# Substitutions in a minibinder against a bacterial PIN domain-containing protein

The target is a bacterial PIN domain-containing protein: MKLLLDSHVLLWLATDDPKLGPAVRTVIADGSSTVLASIASLWELTIKVGLGKLTLPTGFHRLLVENGLTILAIDVRHIERLDRLPRHHGDPFDRMLIAQAQADGLTLVSADRTIRLYDVPVLWS

The starting binder is: DDDDEDDASDAAFRAAFGAAPGSTVVVSDETGRRWFRRFREARERSSLSPEELERIVREVRENQ

Folding the sequences together gives this model.
């Protein structure tokens, strides 16, 4: 199963936050799951760090990869999907995640209920 | 106009991570390294069958 984590889930994962419920946490932690973070989410988090709104661990991006997350690059196919995406969600980073999930057949892990308006599998509880 | 949207977005971000108004959300080096190490270890020890994993996913989606 291929899981794309949004930026909030990525941070809750890194902080062992109870907002990740036990069932969702079990699926993410299972060794047969492919767990991805988008380069778009890393960019979003870097913007927040630069604005003084967020501090991340030293070498955070390396920690992701070393501990079993795959960083998903943005491809032209994702841009093409984004062009056709209905305007339910206004956040450009979340819109990119939806486009990537649709194009690559991924399941989004997100608490954001607006994402459920799109034709994309969502995992949250 | 942009200030109002930024203020609401910032407040929501801080609230999602339990941070005080105007403060920085901090993921410390110790917290991050400890959790990522535990996460890696859990994935290395996974024993769920594909059927068990699909069952859990189905249950999560039924409760959404």
């Amino acid at each position: 199963m291929k899981l794309l984590l949004d930026s909030h889930v990525l941070l809750w994962l890194a902080t062992d936050d109870p907002k990740l419920g036990p069932a969702v946490r079990t699926v993410i932690a299972d060794g047969s799951s492919t767990v991805l973070a988008s380069i778009a989410s890393l960019w979003e988090l870097t913007i927040k760090v630069g604005l003084g709104k967020l501090t991340l661990p030293t070498g955070f991006h390396r920690l992701l990869v070393e501990n079993g997350l795959t960083i998903l690059a943005i491809d032209v196919r994702h841009i093409e999907r984004l062009d056709r995406l209905p305007r339910h969600h206004g956040d450009p980073f979340d819109r990119m995640l939806i486009a990537q999930a649709q194009a690559d057949g991924l399941t989004l892990v997100s608490a954001d209920r607006t994402i459920r308006l799109y034709d994309v599998p969502v995992l949250w509880s | 106009d942009d200030d109002d949207e930024d203020d609401a977005s910032d407040a929501a971000f801080r609230a999602a991570f339990g941070a005080a108004p105007g403060s920085t959300v901090v993921v410390s080096d110790e917290t991050g390294r400890r959790w990522f190490r535990r996460f890696r270890e859990a994935r290395e020890r996974s024993s769920l069958s594909p059927e068990e994993l699909e069952r859990i996913v189905r249950e999560v989606r039924e409760n959404q």

Every structure and effect described here is a computational prediction rather than a measurement.

## Variant 1: R40N

The substitution under evaluation is R40N, and the result is a looser predicted binder than the starting design. In the binder's second helix, Arg40 lies against target Asn67. Asparagine is shorter and may not reach that partner, but the variant cannot be placed reliably on the target, so this explanation is tentative. The starting design remains the running best.

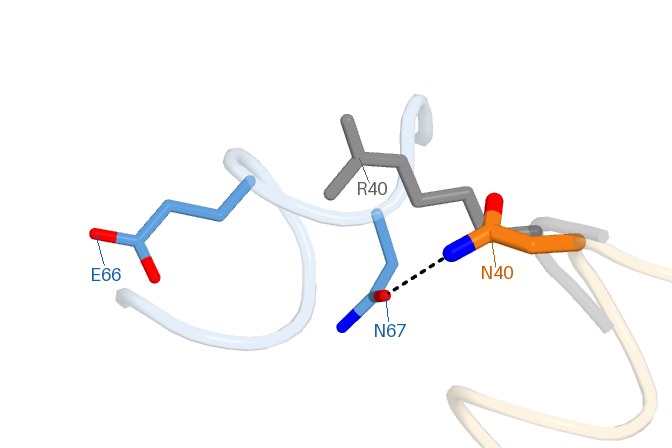
R40N is shown near target Glu66 and Asn67, with the old side chain gray, the new one orange and target residues blue. Each close-up shows one of several predicted models, with close polar atoms joined by dashes; the text follows the consensus of the predictions, so the two can differ.

## Variant 2: S28V

If S28V is tested, it should come out behind the running best. Binder Ser28, in the loop before the second helix, only grazes target Pro57. That contact hardly explains the loss, and the modelled complex with valine is uncertain. Perhaps a branched side chain suits the loop's shape poorly. Serine stays.

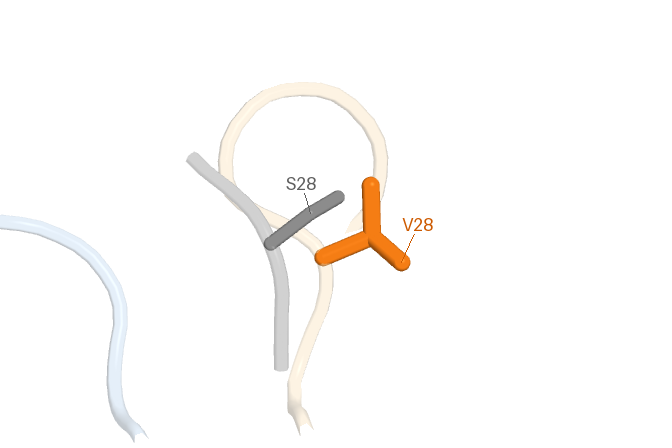
S28V is shown with no target residue close enough to be drawn.

## Variant 3: V27A and D29F

Combining V27A with D29F is likely a large setback. Binder Val27 rests against target Thr15 and Pro57 and shares a backbone hydrogen bond with Thr55. Binder Asp29, at the start of the second helix, touches target Pro57 and hydrogen-bonds to both the backbone and side chain of Thr58.

Alanine offers less nonpolar surface, and phenylalanine cannot replace aspartate's hydrogen bonds. Either could be responsible, and no dependable structure emerges to distinguish them. Neither is kept.

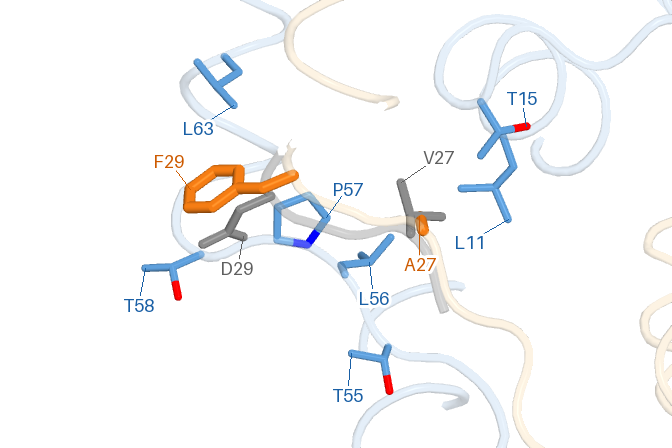
V27A and D29F are shown with target residues including Thr15, Thr55, Pro57 and Thr58.

## Variant 4: V57L

All told, the V57L variant is predicted to bind about as strongly as the running best. In the binder's third helix, leucine meets target Met1 and Val27 just as valine does, while contacts around target Asp30 and Gly31 rearrange. The site appears to accept either aliphatic side chain, and valine is retained.

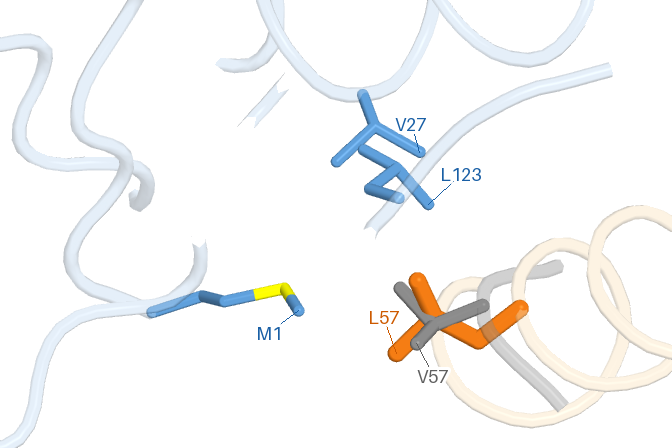
V57L is shown beside target Met1, Val27 and Leu123.

## Variant 5: S47P

With S47P, the resulting design is a tighter predicted binder than the running best. Binder Ser47, between the second and third helices, has no persistent target contact, and proline only brushes target Asp30, Gly31 and Ser32. However, the backbone of binder Leu48 gains a hydrogen bond to target Asp30, while binder Ser46 loses one and some second-helix packing lapses.

Proline restricts backbone rotation, so it may hold the loop in a shape that suits the target. S47P is carried forward.

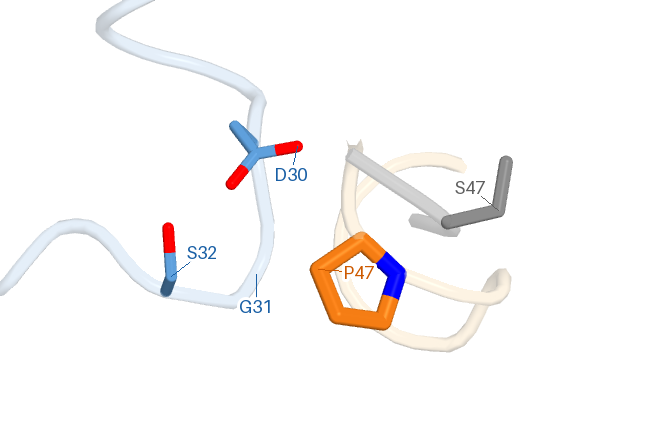
S47P is shown beside target Asp30, Gly31 and Ser32.

## Variant 6: R43H

R43H is expected to fall behind the new running best. From the second helix, binder Arg43 hydrogen-bonds to the target backbone at Ile28, Asp30 and Ser33. Histidine keeps the bonds to Asp30 and Ser33 but exchanges Ile28 for Ala29. Its short, rigid side chain may fit this stretch of backbone less well, despite added packing by binder Phe39 and Pro47. The substitution is set aside.

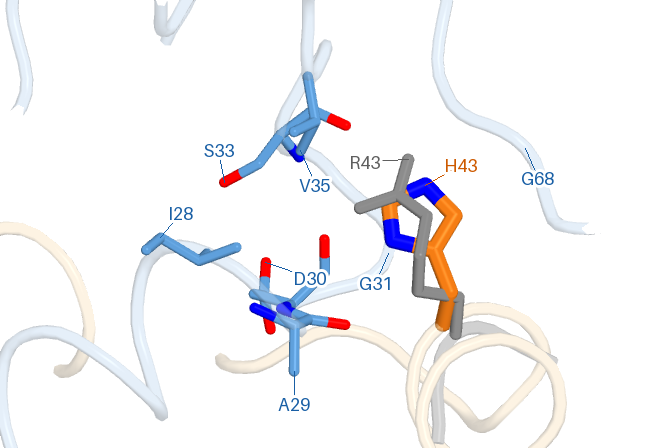
R43H is shown with target residues including Ile28, Ala29, Asp30 and Ser33.

## Variant 7: A16W

A16W is likely a setback. In the first helix, binder Ala16 uses its backbone to hydrogen-bond to target Trp12. Tryptophan preserves this bond, adds one to target Lys19, and lies against target His8, Trp12 and Ala111. These gains do not explain the decline, although accommodating so large a ring may carry a cost. Alanine stays.

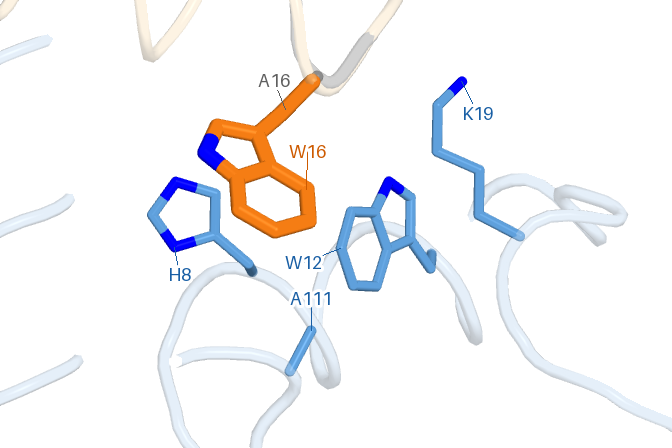
A16W is shown among target His8, Trp12, Lys19 and Ala111.

## Variant 8: A16K and V25F

Overall, the variant with A16K and V25F is predicted to bind more weakly. Binder Lys16 touches target His8 but lacks alanine's backbone bond to Trp12. In the following loop, binder Phe25 keeps valine's backbone bonds to target Lys53 and Thr55 and its contact with Leu54, while also reaching Leu11 and Thr15.

Meanwhile, binder Phe13 loses target Leu54 and gains His8. Crowding by the new ring or the missing hydrogen bond could account for the result. Both substitutions are dropped.

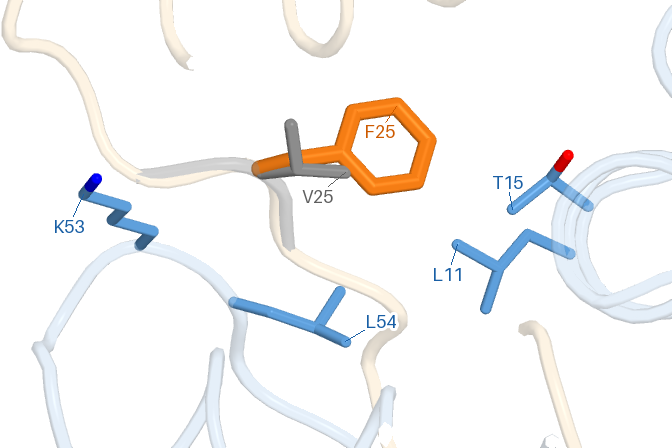
V25F is shown with target Leu11, Thr15, Lys53 and Leu54.

## Variant 9: P47T

Here the substitution is P47T, and the modelled binding is looser than that of the running best. Like proline, threonine makes only glancing contact with target Asp30. Binder Arg43 gains packing against that aspartate, but the third helix loses contacts with target Ala23 and Val24. Proline outperforms both serine and threonine, which supports the inference that loop stiffness matters here, and it is retained.

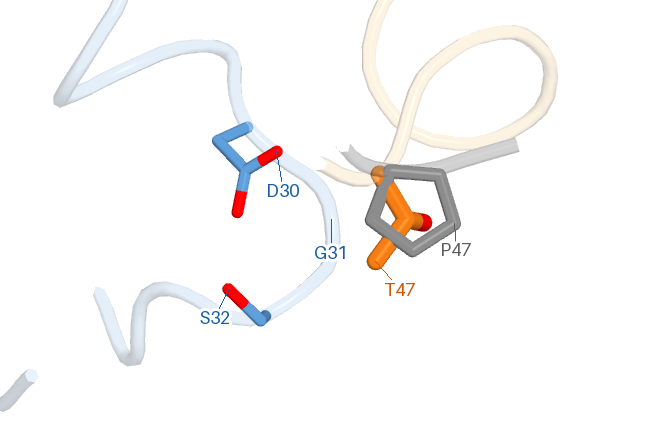
P47T is shown near target Asp30, Gly31 and Ser32.

## Variant 10: V26A and R43H

If V26A and R43H are tested together, they should trail the running best. Binder Val26 leans on target Thr55, which alanine scarcely reaches. Binder His43 again bonds to target Ala29 in place of Ile28, and binder Asp29 loses a hydrogen bond to target Thr58. Because R43H is unfavorable alone, this variant cannot establish whether V26A is harmful. Neither is kept.

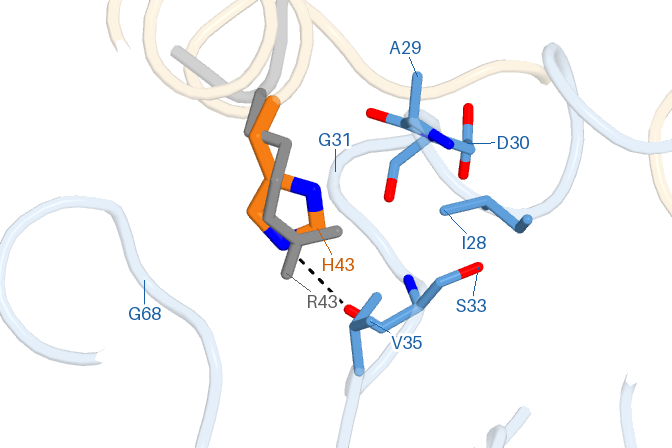
R43H is shown near target residues including Ile28, Ala29, Gly31 and Ser33.

## Variant 11: V27L and V60T

The pairing of V27L and V60T is likely a step backward. Binder Leu27 preserves valine's contacts and adds target Leu56. In the third helix, binder Val60 sits among target Ala23, Val24, Leu123 and Trp124, whereas threonine touches only Leu123 and Ser125. Placing a hydroxyl in this nonpolar patch is a plausible cause, although neither substitution is tested alone. Both valines stay.

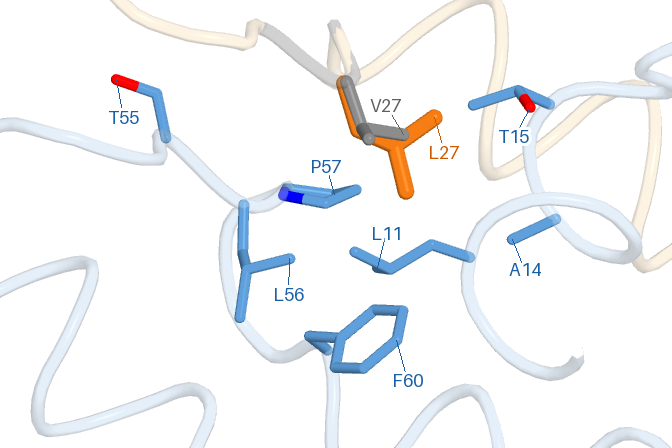
V27L is shown with target residues including Thr15, Thr55, Leu56 and Pro57.

## Variant 12: A15Q

All told, the A15Q variant shows essentially no change in predicted binding. Whether alanine or glutamine, this residue of the binder's first helix only skims target Lys19. The longer polar side chain apparently finds no useful partner, and the running best is unchanged.

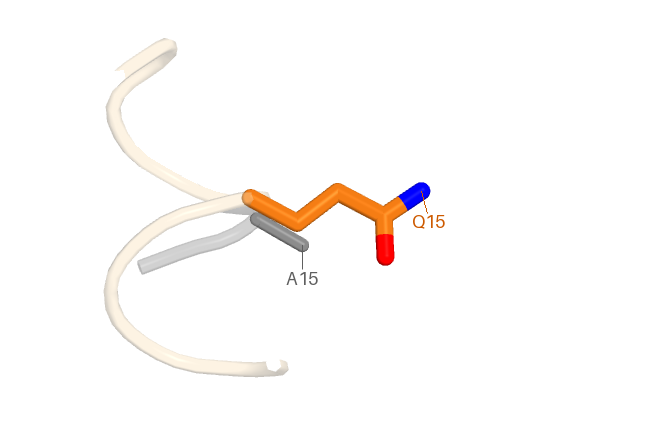
A15Q is shown without target residues, as none is near enough to draw.

## Variant 13: F17A

Evaluating F17A gives a looser predicted binder than the running best. Binder Phe17 extends from the first helix to nestle against target His8, Leu11 and Trp12, while alanine makes no lasting contact. The ring probably contributes by covering aromatic and aliphatic surface that a methyl group cannot reach. Phenylalanine is retained.

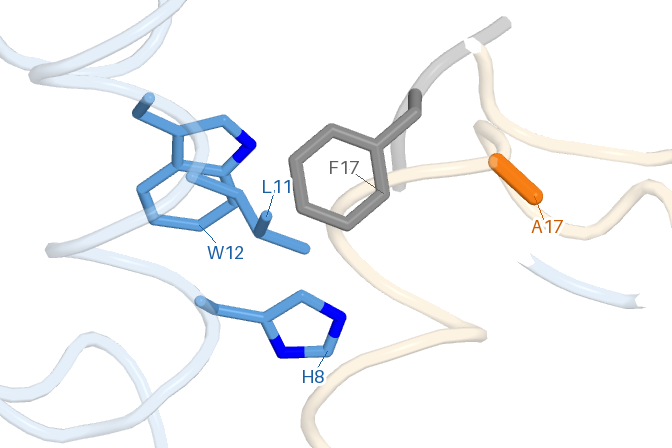
F17A is shown beside target His8, Leu11 and Trp12.

## Variant 14: E5Y

If E5Y is tested, it should come out roughly level with the running best. Neither glutamate nor tyrosine engages the target steadily from this position early in the binder's first helix. That likely explains why exchanging a charge for an aromatic ring matters so little. Glutamate stays.

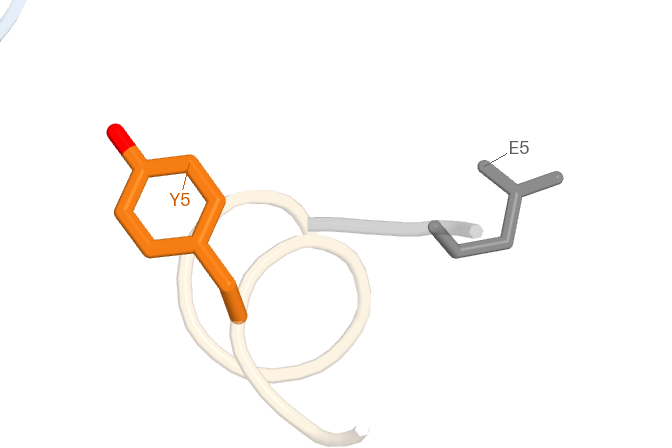
E5Y is shown with the old binder laid onto the new pose and no target residue near enough to draw.

## Variant 15: W35G

W35G is likely an improvement. In the second helix, binder Trp35 lies against target Leu13 and Ala14 and hydrogen-bonds to the Leu13 backbone. Glycine gives up nearly all of this, but neighboring binder Phe36 gains contacts with target Leu13, Ala14 and Leu69.

Glycine usually destabilizes a helix, so the benefit may come from removing bulk and letting the neighbor settle against the target. W35G joins S47P in the running best.

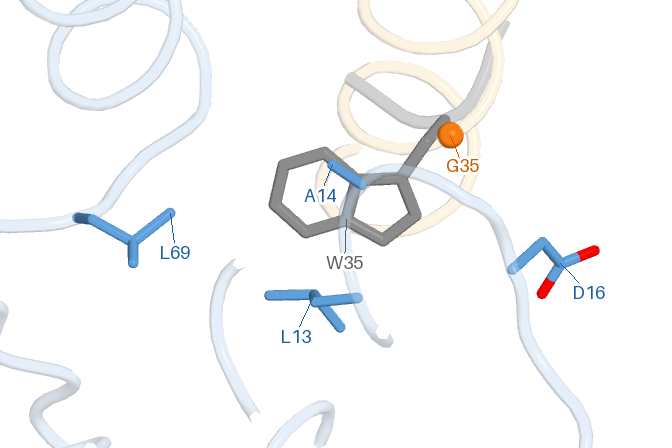
W35G is shown with target Leu13, Ala14, Asp16 and Leu69.

## Variant 16: F36L and R43Q

Taken together, F36L and R43Q are predicted to strengthen binding. Binder Leu36 keeps phenylalanine's contacts with target Ala14, Leu63, Leu64 and Asn67 but gives up Leu13, Phe60 and Leu69. Binder Gln43 preserves arginine's hydrogen bonds to the target backbone, including the Ile28 bond that histidine loses, and adds a backbone-to-backbone bond with Ala29. Elsewhere, binder Val27, Asp29 and Phe39 gain contacts with target Leu56, Pro57 and Asn67, respectively.

The smaller side chains may seat the second helix better, although neither can be credited separately. Both are carried forward.

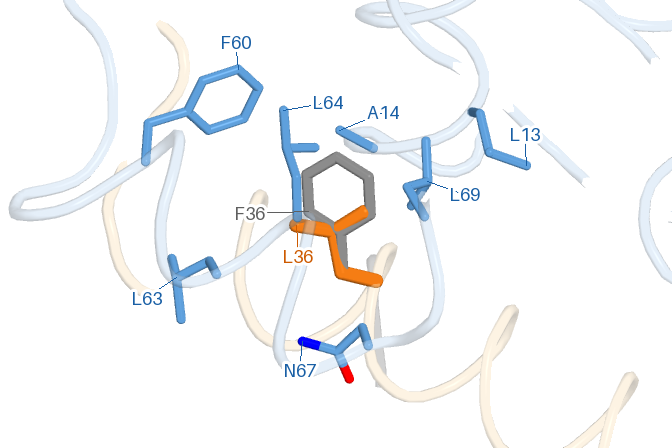
F36L is shown among target residues including Ala14, Phe60, Leu63, Leu64 and Asn67.

## The final design

The best design overall combines W35G, F36L, R43Q and S47P, and its predicted binding is far better than that of the starting design.

Its sequence is: DDDDEDDASDAAFRAAFGAAPGSTVVVSDETGRRGLRRFREAQERSPLSPEELERIVREVRENQ

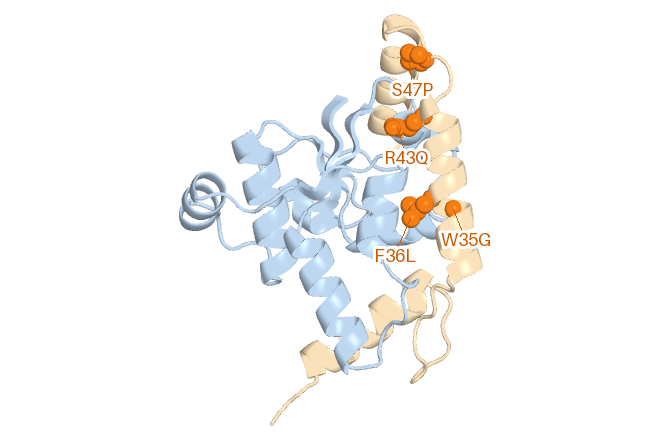
The final complex is shown with the target pale blue, the binder pale orange and the side chains that differ from the start as orange spheres.

## What the target wants from a binder

In the binder's first helix, the predictions favor an aromatic ring at position 17 against target His8, Leu11 and Trp12, with a small alanine at 16. Binder Phe13 adds packing and Asp10 forms a salt bridge with target Lys53, though neither is varied. The following loop pairs its backbone with target Lys53 and Thr55. The favored designs keep valines at 25 to 27, Ser28 and Asp29, of which only Ser28 is probed alone.

Along the second helix, the predictions prefer glycine to tryptophan at 35, and favor nonpolar Leu36 together with Gln43, which hydrogen-bonds to the target backbone at Ile28, Asp30 and Ser33. Binder Phe39 covers a largely nonpolar patch, Arg38 pairs with target Asp16, and the long binder Arg40 reaches target Asn67. Beyond this helix, the models favor proline at 47, accept valine or leucine at 57, and place nonpolar Val60 against target Leu123 and Trp124.

The predictions argue against shortening binder Phe17 to alanine or Arg40 to asparagine, and against tryptophan at 16, valine at 28, histidine at 43 and threonine at 47. They also disfavor A16K with V25F, V27L with V60T and, most strongly, V27A with D29F.